# Side-chain swaps in a nanobody against a DUF3630 family protein

The target was a DUF3630 family protein from Gammaproteobacteria.

Target sequence: MSWMPISKDALENEIASQCKDISDEELAYFNKIRVPLESVKIERWGNTESGFVVAKVGATIIFYEDIEEGFEITELNEQGAISDYGASQFTLQQVINQLRASTS

Starting nanobody, numbered sequentially along its chain: QVQLQESGGGLEQAGDSLRLSCAASGLTLSNYFMGWFRQAPGKEREFVAYIFRRSGRTYYTNSVKGRFTISRDNAKNTVYLQMNSLKPEDTAVYYCARSSRFRSENILGTVDYWGQGTQVTVSS

This is the structural model for those sequences.
Amino acid sequence: MSWMPISKDALENEIASQCKDISDEELAYFNKIRVPLESVKIERWGNTESGFVVAKVGATIIFYEDIEEGFEITELNEQGAISDYGASQFTLQQVINQLRASTS
Amino acid sequence: QVQLQESGGGLEQAGDSLRLSCAASGLTLSNYFMGWFRQAPGKEREFVAYIFRRSGRTYYTNSVKGRFTISRDNAKNTVYLQMNSLKPEDTAVYYCARSSRFRSENILGTVDYWGQGTQVTVSS
């Protein structure tokens, strides 16, 4: 079975589902930093693929890594693409709290 | 203690097939990106293939696409490289590699652990 990138609609549903599992304070912070899903290039070993930016704080972005199925925090490279990230498979709550802690 | 032990290398003729194995100990393979690299005499070590930990999605260097297949068996904690239609240009020491991070621009720098290598020699 071939892998397919996540659709915008599927990602919106995933975000909505995970928003039900977080506190009012976490949700308020996420709503402050979230963006309408923005298409972004992902460079994967000589392949240019696409994904979605979910939130931004300065140069830092949250995106959904759809091969490992988790949220990740990174910065775009000089070409505006994602090319470096961990294999953490974070929940939305986890990435929200990491950014909240770093901005306090 | 993390160990990666490659096996299955040998002397083959062009057109033959060979299967390399990489047995892991001290780690669970499905928690990591796993890959194969190779180093021909007088050349730099190069990326051959990677397998993603959850989806099992695979990536290959262009010169081996359609001929080599990376796979894994989580029950045996082992990664494989099936090499078909071997060419003399495939002659190299093949290394199993583990990484916990994706980085497109410096793939060698992502490797946390290397195996000891297994020699593959393909005669014309």

All structures and outcomes below are computed predictions, untested by experiment.

## R57Y, S100M and S104R

In the starting binder, the first reference, R57 of CDR2 lay against target W3 and I67 and formed a salt bridge with E49, close to the like-charged R44. In CDR3, S100 grazed target A87, while S104 hydrogen-bonded to the backbone of target E43, W45 and S83.

For the candidate carrying these swaps, predicted association was disfavored relative to the reference. No reliable pose emerged, so the cause could not be located, although arginine may have been too large for the serine's site.

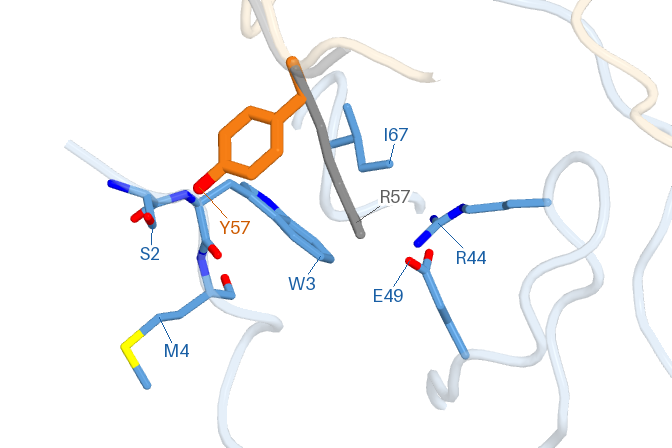
R57Y, overlaid on the earlier pose, near target W3, R44, E49 and I67, with the old side chain gray, the new one orange and target residues blue. In every panel, a dashed line is a polar contact in that particular model; the text goes by what most predictions agree on, which may be fewer bonds.

## Y59N and S104L

Binder Y59, in CDR2, rested on target R44, W45 and N47 and hydrogen-bonded to E49. Binder S104 sat against target E43 and S83.

Predicted binding deteriorated after these swaps, and the complex could not be modelled with confidence. Asparagine lacks the ring's breadth and leucine lacks the serine's hydroxyl; either loss could have mattered.

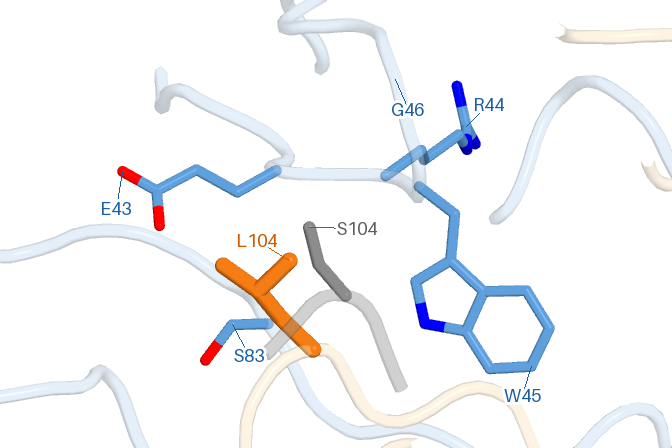
S104L near target E43, W45 and S83.

## Y50W, R57F and S104Y

This candidate placed new aromatics at binder Y50, a CDR2 residue touching target W45; at R57, the partner of target E49; and at S104, beside the target backbone.

The swaps were predicted to make the binder less potent, and its placement was uncertain. Every replacement for S104 had been bulky, which suggested limited room, but none had been tested alone.

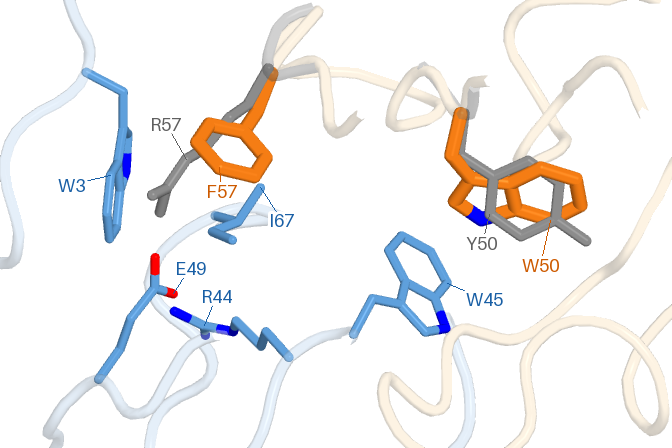
R57F and Y50W, overlaid on the earlier pose, near target W3, W45, E49 and I67.

## Y59W

Here only binder Y59 changed, the residue combining ring contacts to target R44, W45 and N47 with a hydrogen bond to E49.

Introducing tryptophan brought a decline in predicted binding, with no dependable pose. Aromatic character alone was apparently insufficient, and tyrosine's shape or hydroxyl probably mattered.

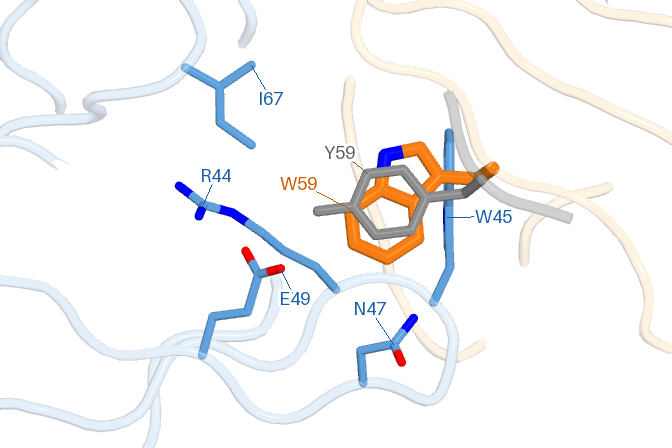
Y59W near target R44, W45, N47 and E49.

## R53K and R103S

Binder R53, in CDR2, made a salt bridge and a backbone hydrogen bond with target E68, and also bonded to Q89 and the A87 backbone. Binder R103, in CDR3, paired with target D84 and made a backbone bond to W45.

The predicted effect on affinity was strongly beneficial, and this candidate became the reference. K53 kept the backbone bond to target E68 and bonded to the backbone of G86 and A87. S103 retained the bond to target W45 and hydrogen-bonded to D84. Binder F33 also gained contact with target W45, and binder E105 with target S83.

Both salt bridges had gone, so the smaller side chains may have let the loops settle more favorably. Neither swap could be credited separately.

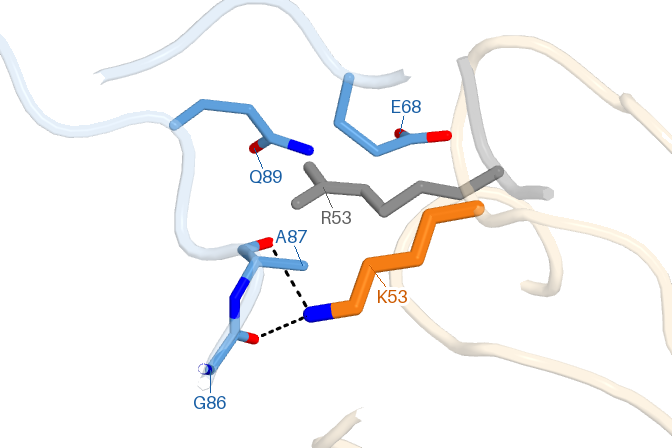
R53K near target E68, G86, A87 and Q89.

## Y50V

Binder Y50 lay against the indole ring of target W45.

With valine there, predicted association was favored over the reference, and Y50V was carried forward. V50 still touched target W45, and binder K53 gained contact with target A87, although binder S103 and S104 lost some hydrogen bonds. A compact nonpolar group perhaps accommodated the indole better than a large ring, consistent with the earlier candidate containing W50.

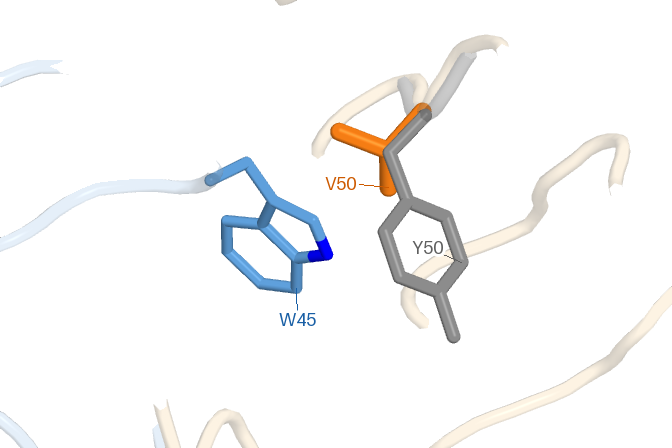
Y50V beside target W45.

## I107P

Binder I107, in CDR3, had no persistent target contact in this reference.

Predicted binding deteriorated after the swap. P107 only brushed target W45, while binder S104 and E105 gained contacts. These changes did not explain the decline; proline may have constrained the loop unfavorably.

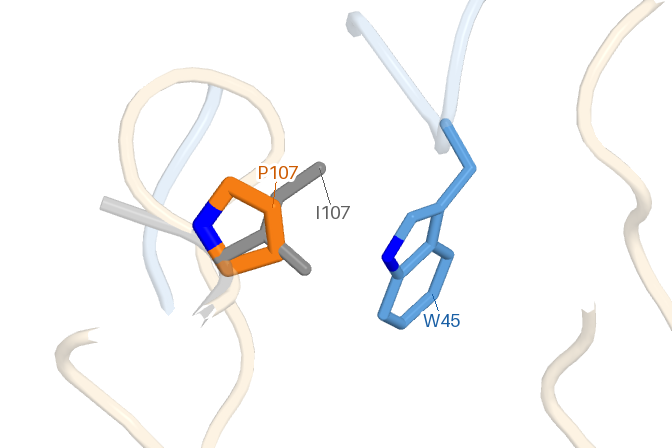
I107P beside target W45.

## F33H

Binder F33, in CDR1, rested against target W45 and A87.

Histidine was predicted to render the binder less potent. H33 touched target E68 and A87 but left W45, and binder K53 lost its backbone bond to target E68. New hydrogen bonds elsewhere evidently did not compensate. The smaller, more polar ring was probably a poorer neighbor for the indole.

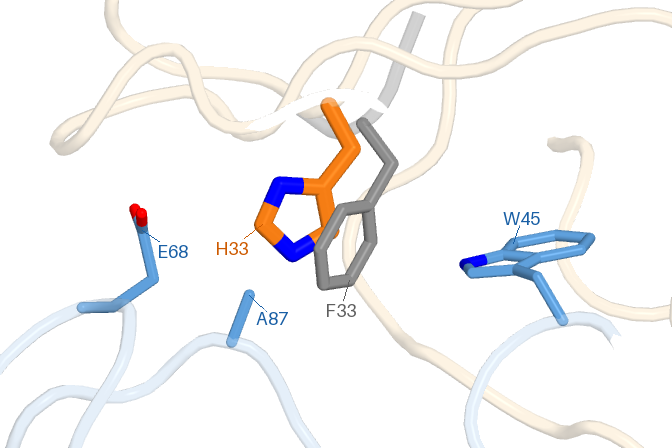
F33H near target W45, E68 and A87.

## R57V, S100T and F102E

Binder R57 still touched target W3 and I67 and lay between the opposite charges of R44 and E49. Binder S100 skimmed target G86 and A87. Binder F102, in CDR3, contacted target E43, R44, W45, S83 and Y85, pairing backbone to backbone with Y85.

Introducing these swaps improved predicted binding, and all three entered the reference. V57 kept the contacts with target W3 and I67, shedding both the salt bridge and the likely repulsion. T100 remained marginal, and binder K65 lost a bond to target N47.

E102 preserved the backbone pairing and added hydrogen bonds to target W45, including its backbone, and to Y85. A carboxylate can accept bonds from an indole NH and a phenolic hydroxyl, which plausibly suited this aromatic site, though the candidate did not separate the contributions.

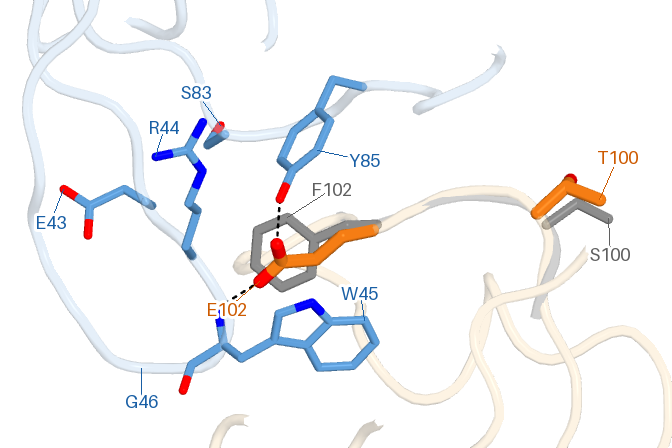
F102E and S100T, with target R44, W45, S83 and Y85.

## F33H and I107P

In the new reference, binder F33 and I107 both touched target W45, and F33 also met A87.

The predicted effect on affinity was strongly detrimental. P107 stayed against target W45, but H33 touched only E68. Binder K53 lost its backbone bond to target E68, and binder E102 its bond to the W45 backbone. Each swap had been unfavorable alone, and together they appeared to disturb several loops.

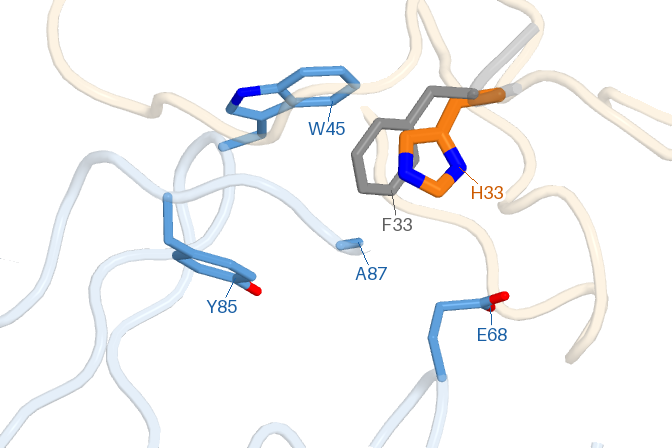
F33H near target W45, E68, Y85 and A87.

## F52Y and S55W

In CDR2, binder F52 spanned target W45, I67 and E68, while binder S55 touched target I67 and hydrogen-bonded to E68.

For this candidate, predicted association was disfavored relative to the reference. Y52 kept its contacts and added a hydrogen bond to target W45. W55 reached target W3 and E69 but gave up I67 and E68. Losing the serine's close polar fit may have outweighed the additions, although neither swap was isolated.

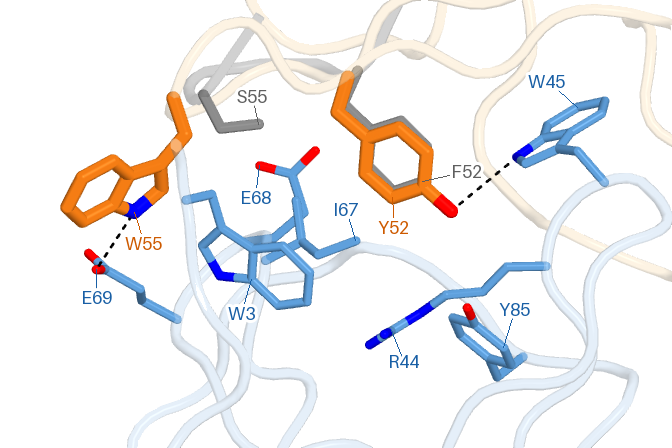
F52Y and S55W near target W3, W45, I67, E68 and E69.

## R54Y and S99R

Binder R54, in CDR2, made a backbone hydrogen bond to target E68 and both touched and bonded to Q89. Binder S99, in CDR3, made only glancing contact with target W45.

Predicted binding deteriorated sharply, leaving no trustworthy pose. Tyrosine may have disrupted the polar contacts, or arginine may have crowded the indole.

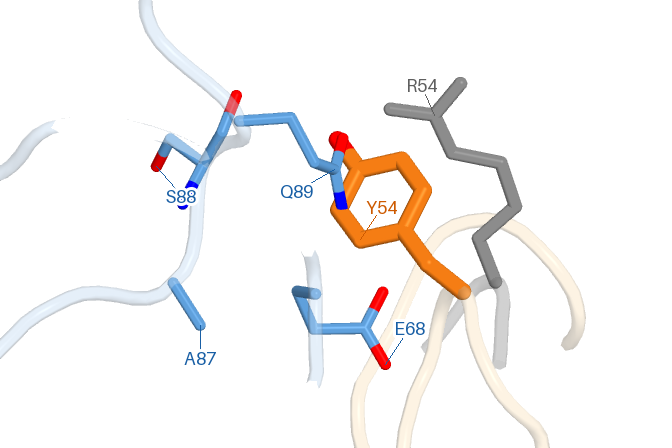
R54Y, overlaid on the earlier pose, near target E68, A87 and Q89.

## R54Y, S99R and I107P

The same swaps at binder R54 and S99 were combined with proline at I107, another neighbor of target W45.

The binder was predicted to be far less potent than the reference. Its pose shifted, and none of the new residues held a steady contact. Binder F33 and F52 left target W45, and binder K53 lost its backbone bond to target E68, suggesting a general disruption that could not be assigned to one swap.

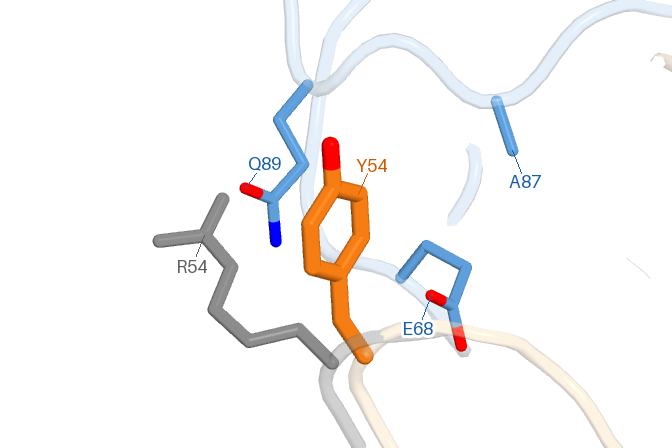
R54Y with target E68, A87 and Q89.

## E105T

Binder E105, in CDR3, hydrogen-bonded to target N77 and S83.

Introducing threonine produced no appreciable shift in predicted binding, and the reference retained E105. T105 made no lasting contact, so those bonds probably contributed little, as is common where water competes for polar groups.

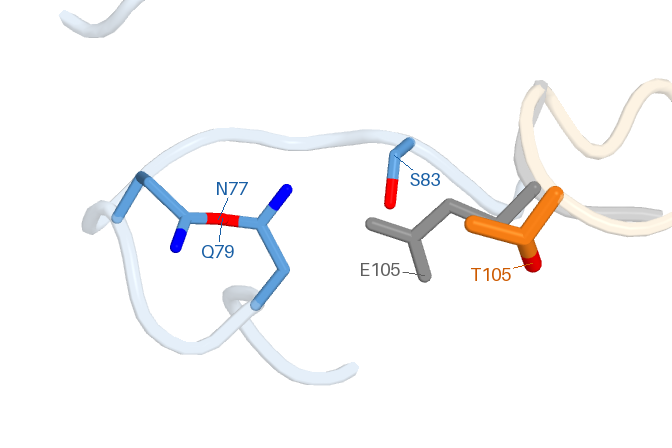
E105T with target N77, Q79 and S83.

## R54P

This candidate changed only binder R54, which linked target E68 and Q89.

The predicted effect on affinity was severely detrimental. P54 touched target E68 but made neither hydrogen bond. Proline has no backbone NH to donate, restricts loop geometry and lacks arginine's reach, any of which could have contributed.

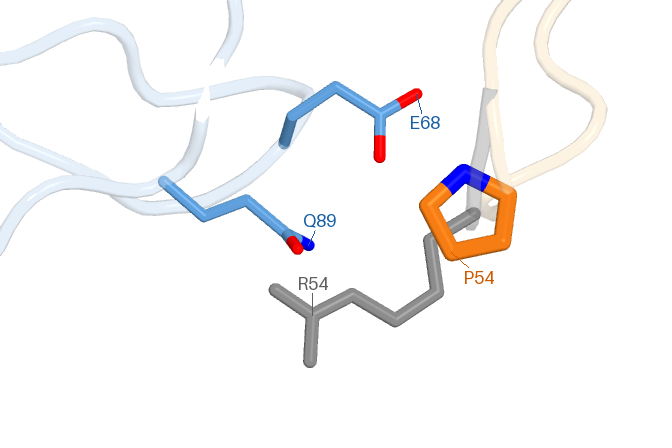
R54P near target E68 and Q89.

## K53Y and Y59H

Binder K53 touched and hydrogen-bonded to target E68 and A87. Binder Y59 now covered target R44, W45, N47, E49 and I67, still bonding to E49.

For this pair, predicted association was strongly disfavored relative to the reference. Y53 kept only the bond to the target A87 backbone, and H59 only the contact with N47 and bond to E49. The shrunken interface at both positions offered a likely explanation.

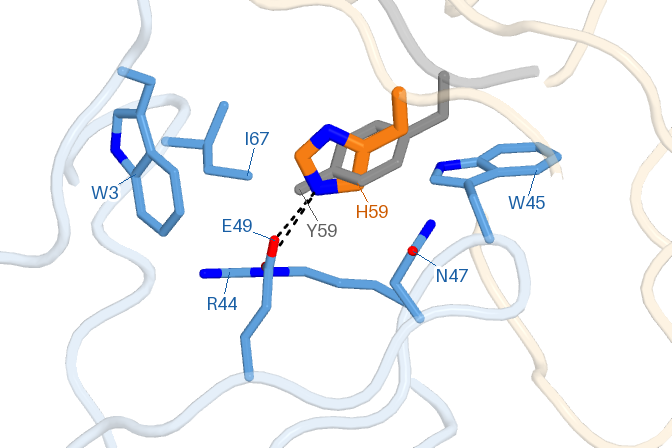
Y59H near target R44, W45, N47, E49 and I67.

## Y59F and E102S

Both residues here made hydrogen bonds: binder Y59 to target E49, and binder E102 to target W45 and Y85.

Predicted binding deteriorated after the swaps. F59 preserved the ring contacts but could not bond to target E49. S102 kept one bond to target W45 and the backbone pairing with Y85, but lost the other bonds and the R44 contact. Either polar loss may have been responsible.

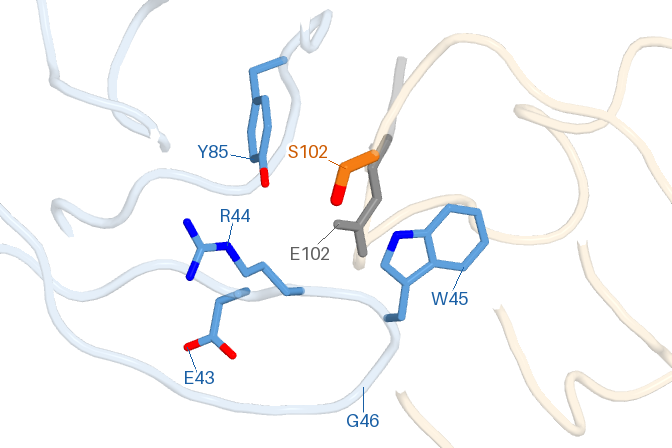
E102S near target R44, W45 and Y85.

## K53T

Binder K53, which bridged target E68 and the A87 backbone, was changed alone.

Threonine was predicted to render the binder less potent. T53 scarcely reached target E68 and made neither hydrogen bond. The site seemed to favor a long, slender, flexible donor, a description that threonine and tyrosine did not meet and that lysine perhaps met better than arginine.

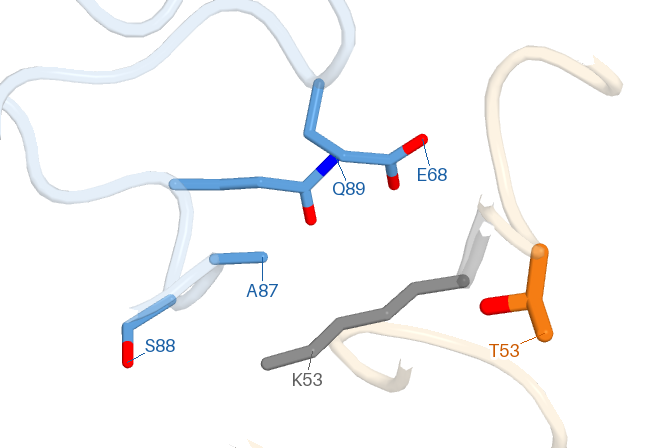
K53T with target E68, A87 and Q89.

## E102F

This swap restored the starting phenylalanine in place of binder E102, which was hydrogen-bonded to target W45 and Y85.

Introducing it brought a decline in predicted binding. F102 regained contact with target E43 and S83 and kept the backbone pairing with Y85, but lost the remaining hydrogen bonds. This isolated comparison favored glutamate, probably because well-placed acceptors were worth more here than broader nonpolar contact.

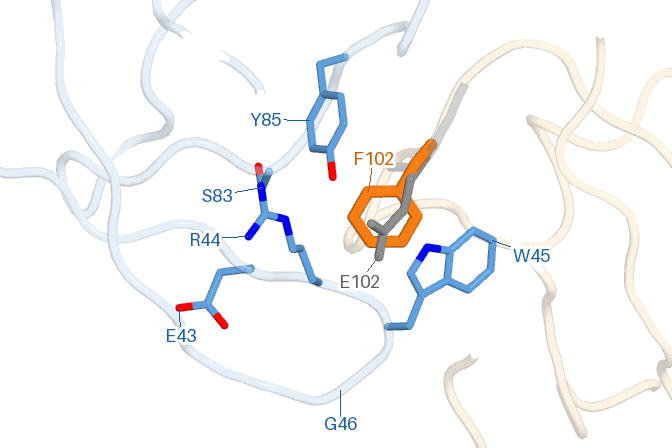
E102F near target E43, R44, W45, S83 and Y85.

## What the target asks of a binder

The best design overall carried Y50V, R53K, R57V, S100T, F102E and R103S. It had a confidently modelled interface and was predicted to bind far better than the start.

Final sequence: QVQLQESGGGLEQAGDSLRLSCAASGLTLSNYFMGWFRQAPGKEREFVAVIFKRSGVTYYTNSVKGRFTISRDNAKNTVYLQMNSLKPEDTAVYYCARSTRESSENILGTVDYWGQGTQVTVSS

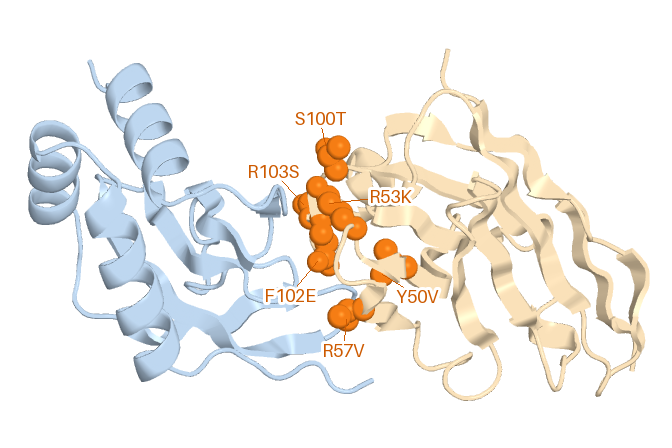
The whole final complex, with the target pale blue, the binder pale orange and the side chains differing from the start as orange spheres.

The predictions favored a largely nonpolar surround for target W45, supplied by binder F33, framework F47, V50, F52 and I107. Within it, a small side chain was preferred at 50, and phenylalanine over histidine at 33. Beside it, they favored glutamate at binder 102, bonding to target W45 and Y85, and tyrosine at binder 59, offering both a broad ring and a hydroxyl for target E49.

Along target E68, A87 and Q89, the models favored a CDR2 with its backbone bonds intact, lysine at 53, arginine at 54 and, less certainly, serine at 55. Valine at binder 57 and serine at 103 were supported only in combination, but suggested that the starting salt bridges there were dispensable. Binder R101 kept its salt bridge to target D84 and was never varied, while the bonds of binder E105 seemed optional.

The predictions argued against proline at binder 54 or 107, tryptophan at 59 and threonine at 53, and more tentatively against bulky residues at 55, 99 or 104. Overall, they favored fit around target W45 and well-placed hydrogen bonds over added bulk.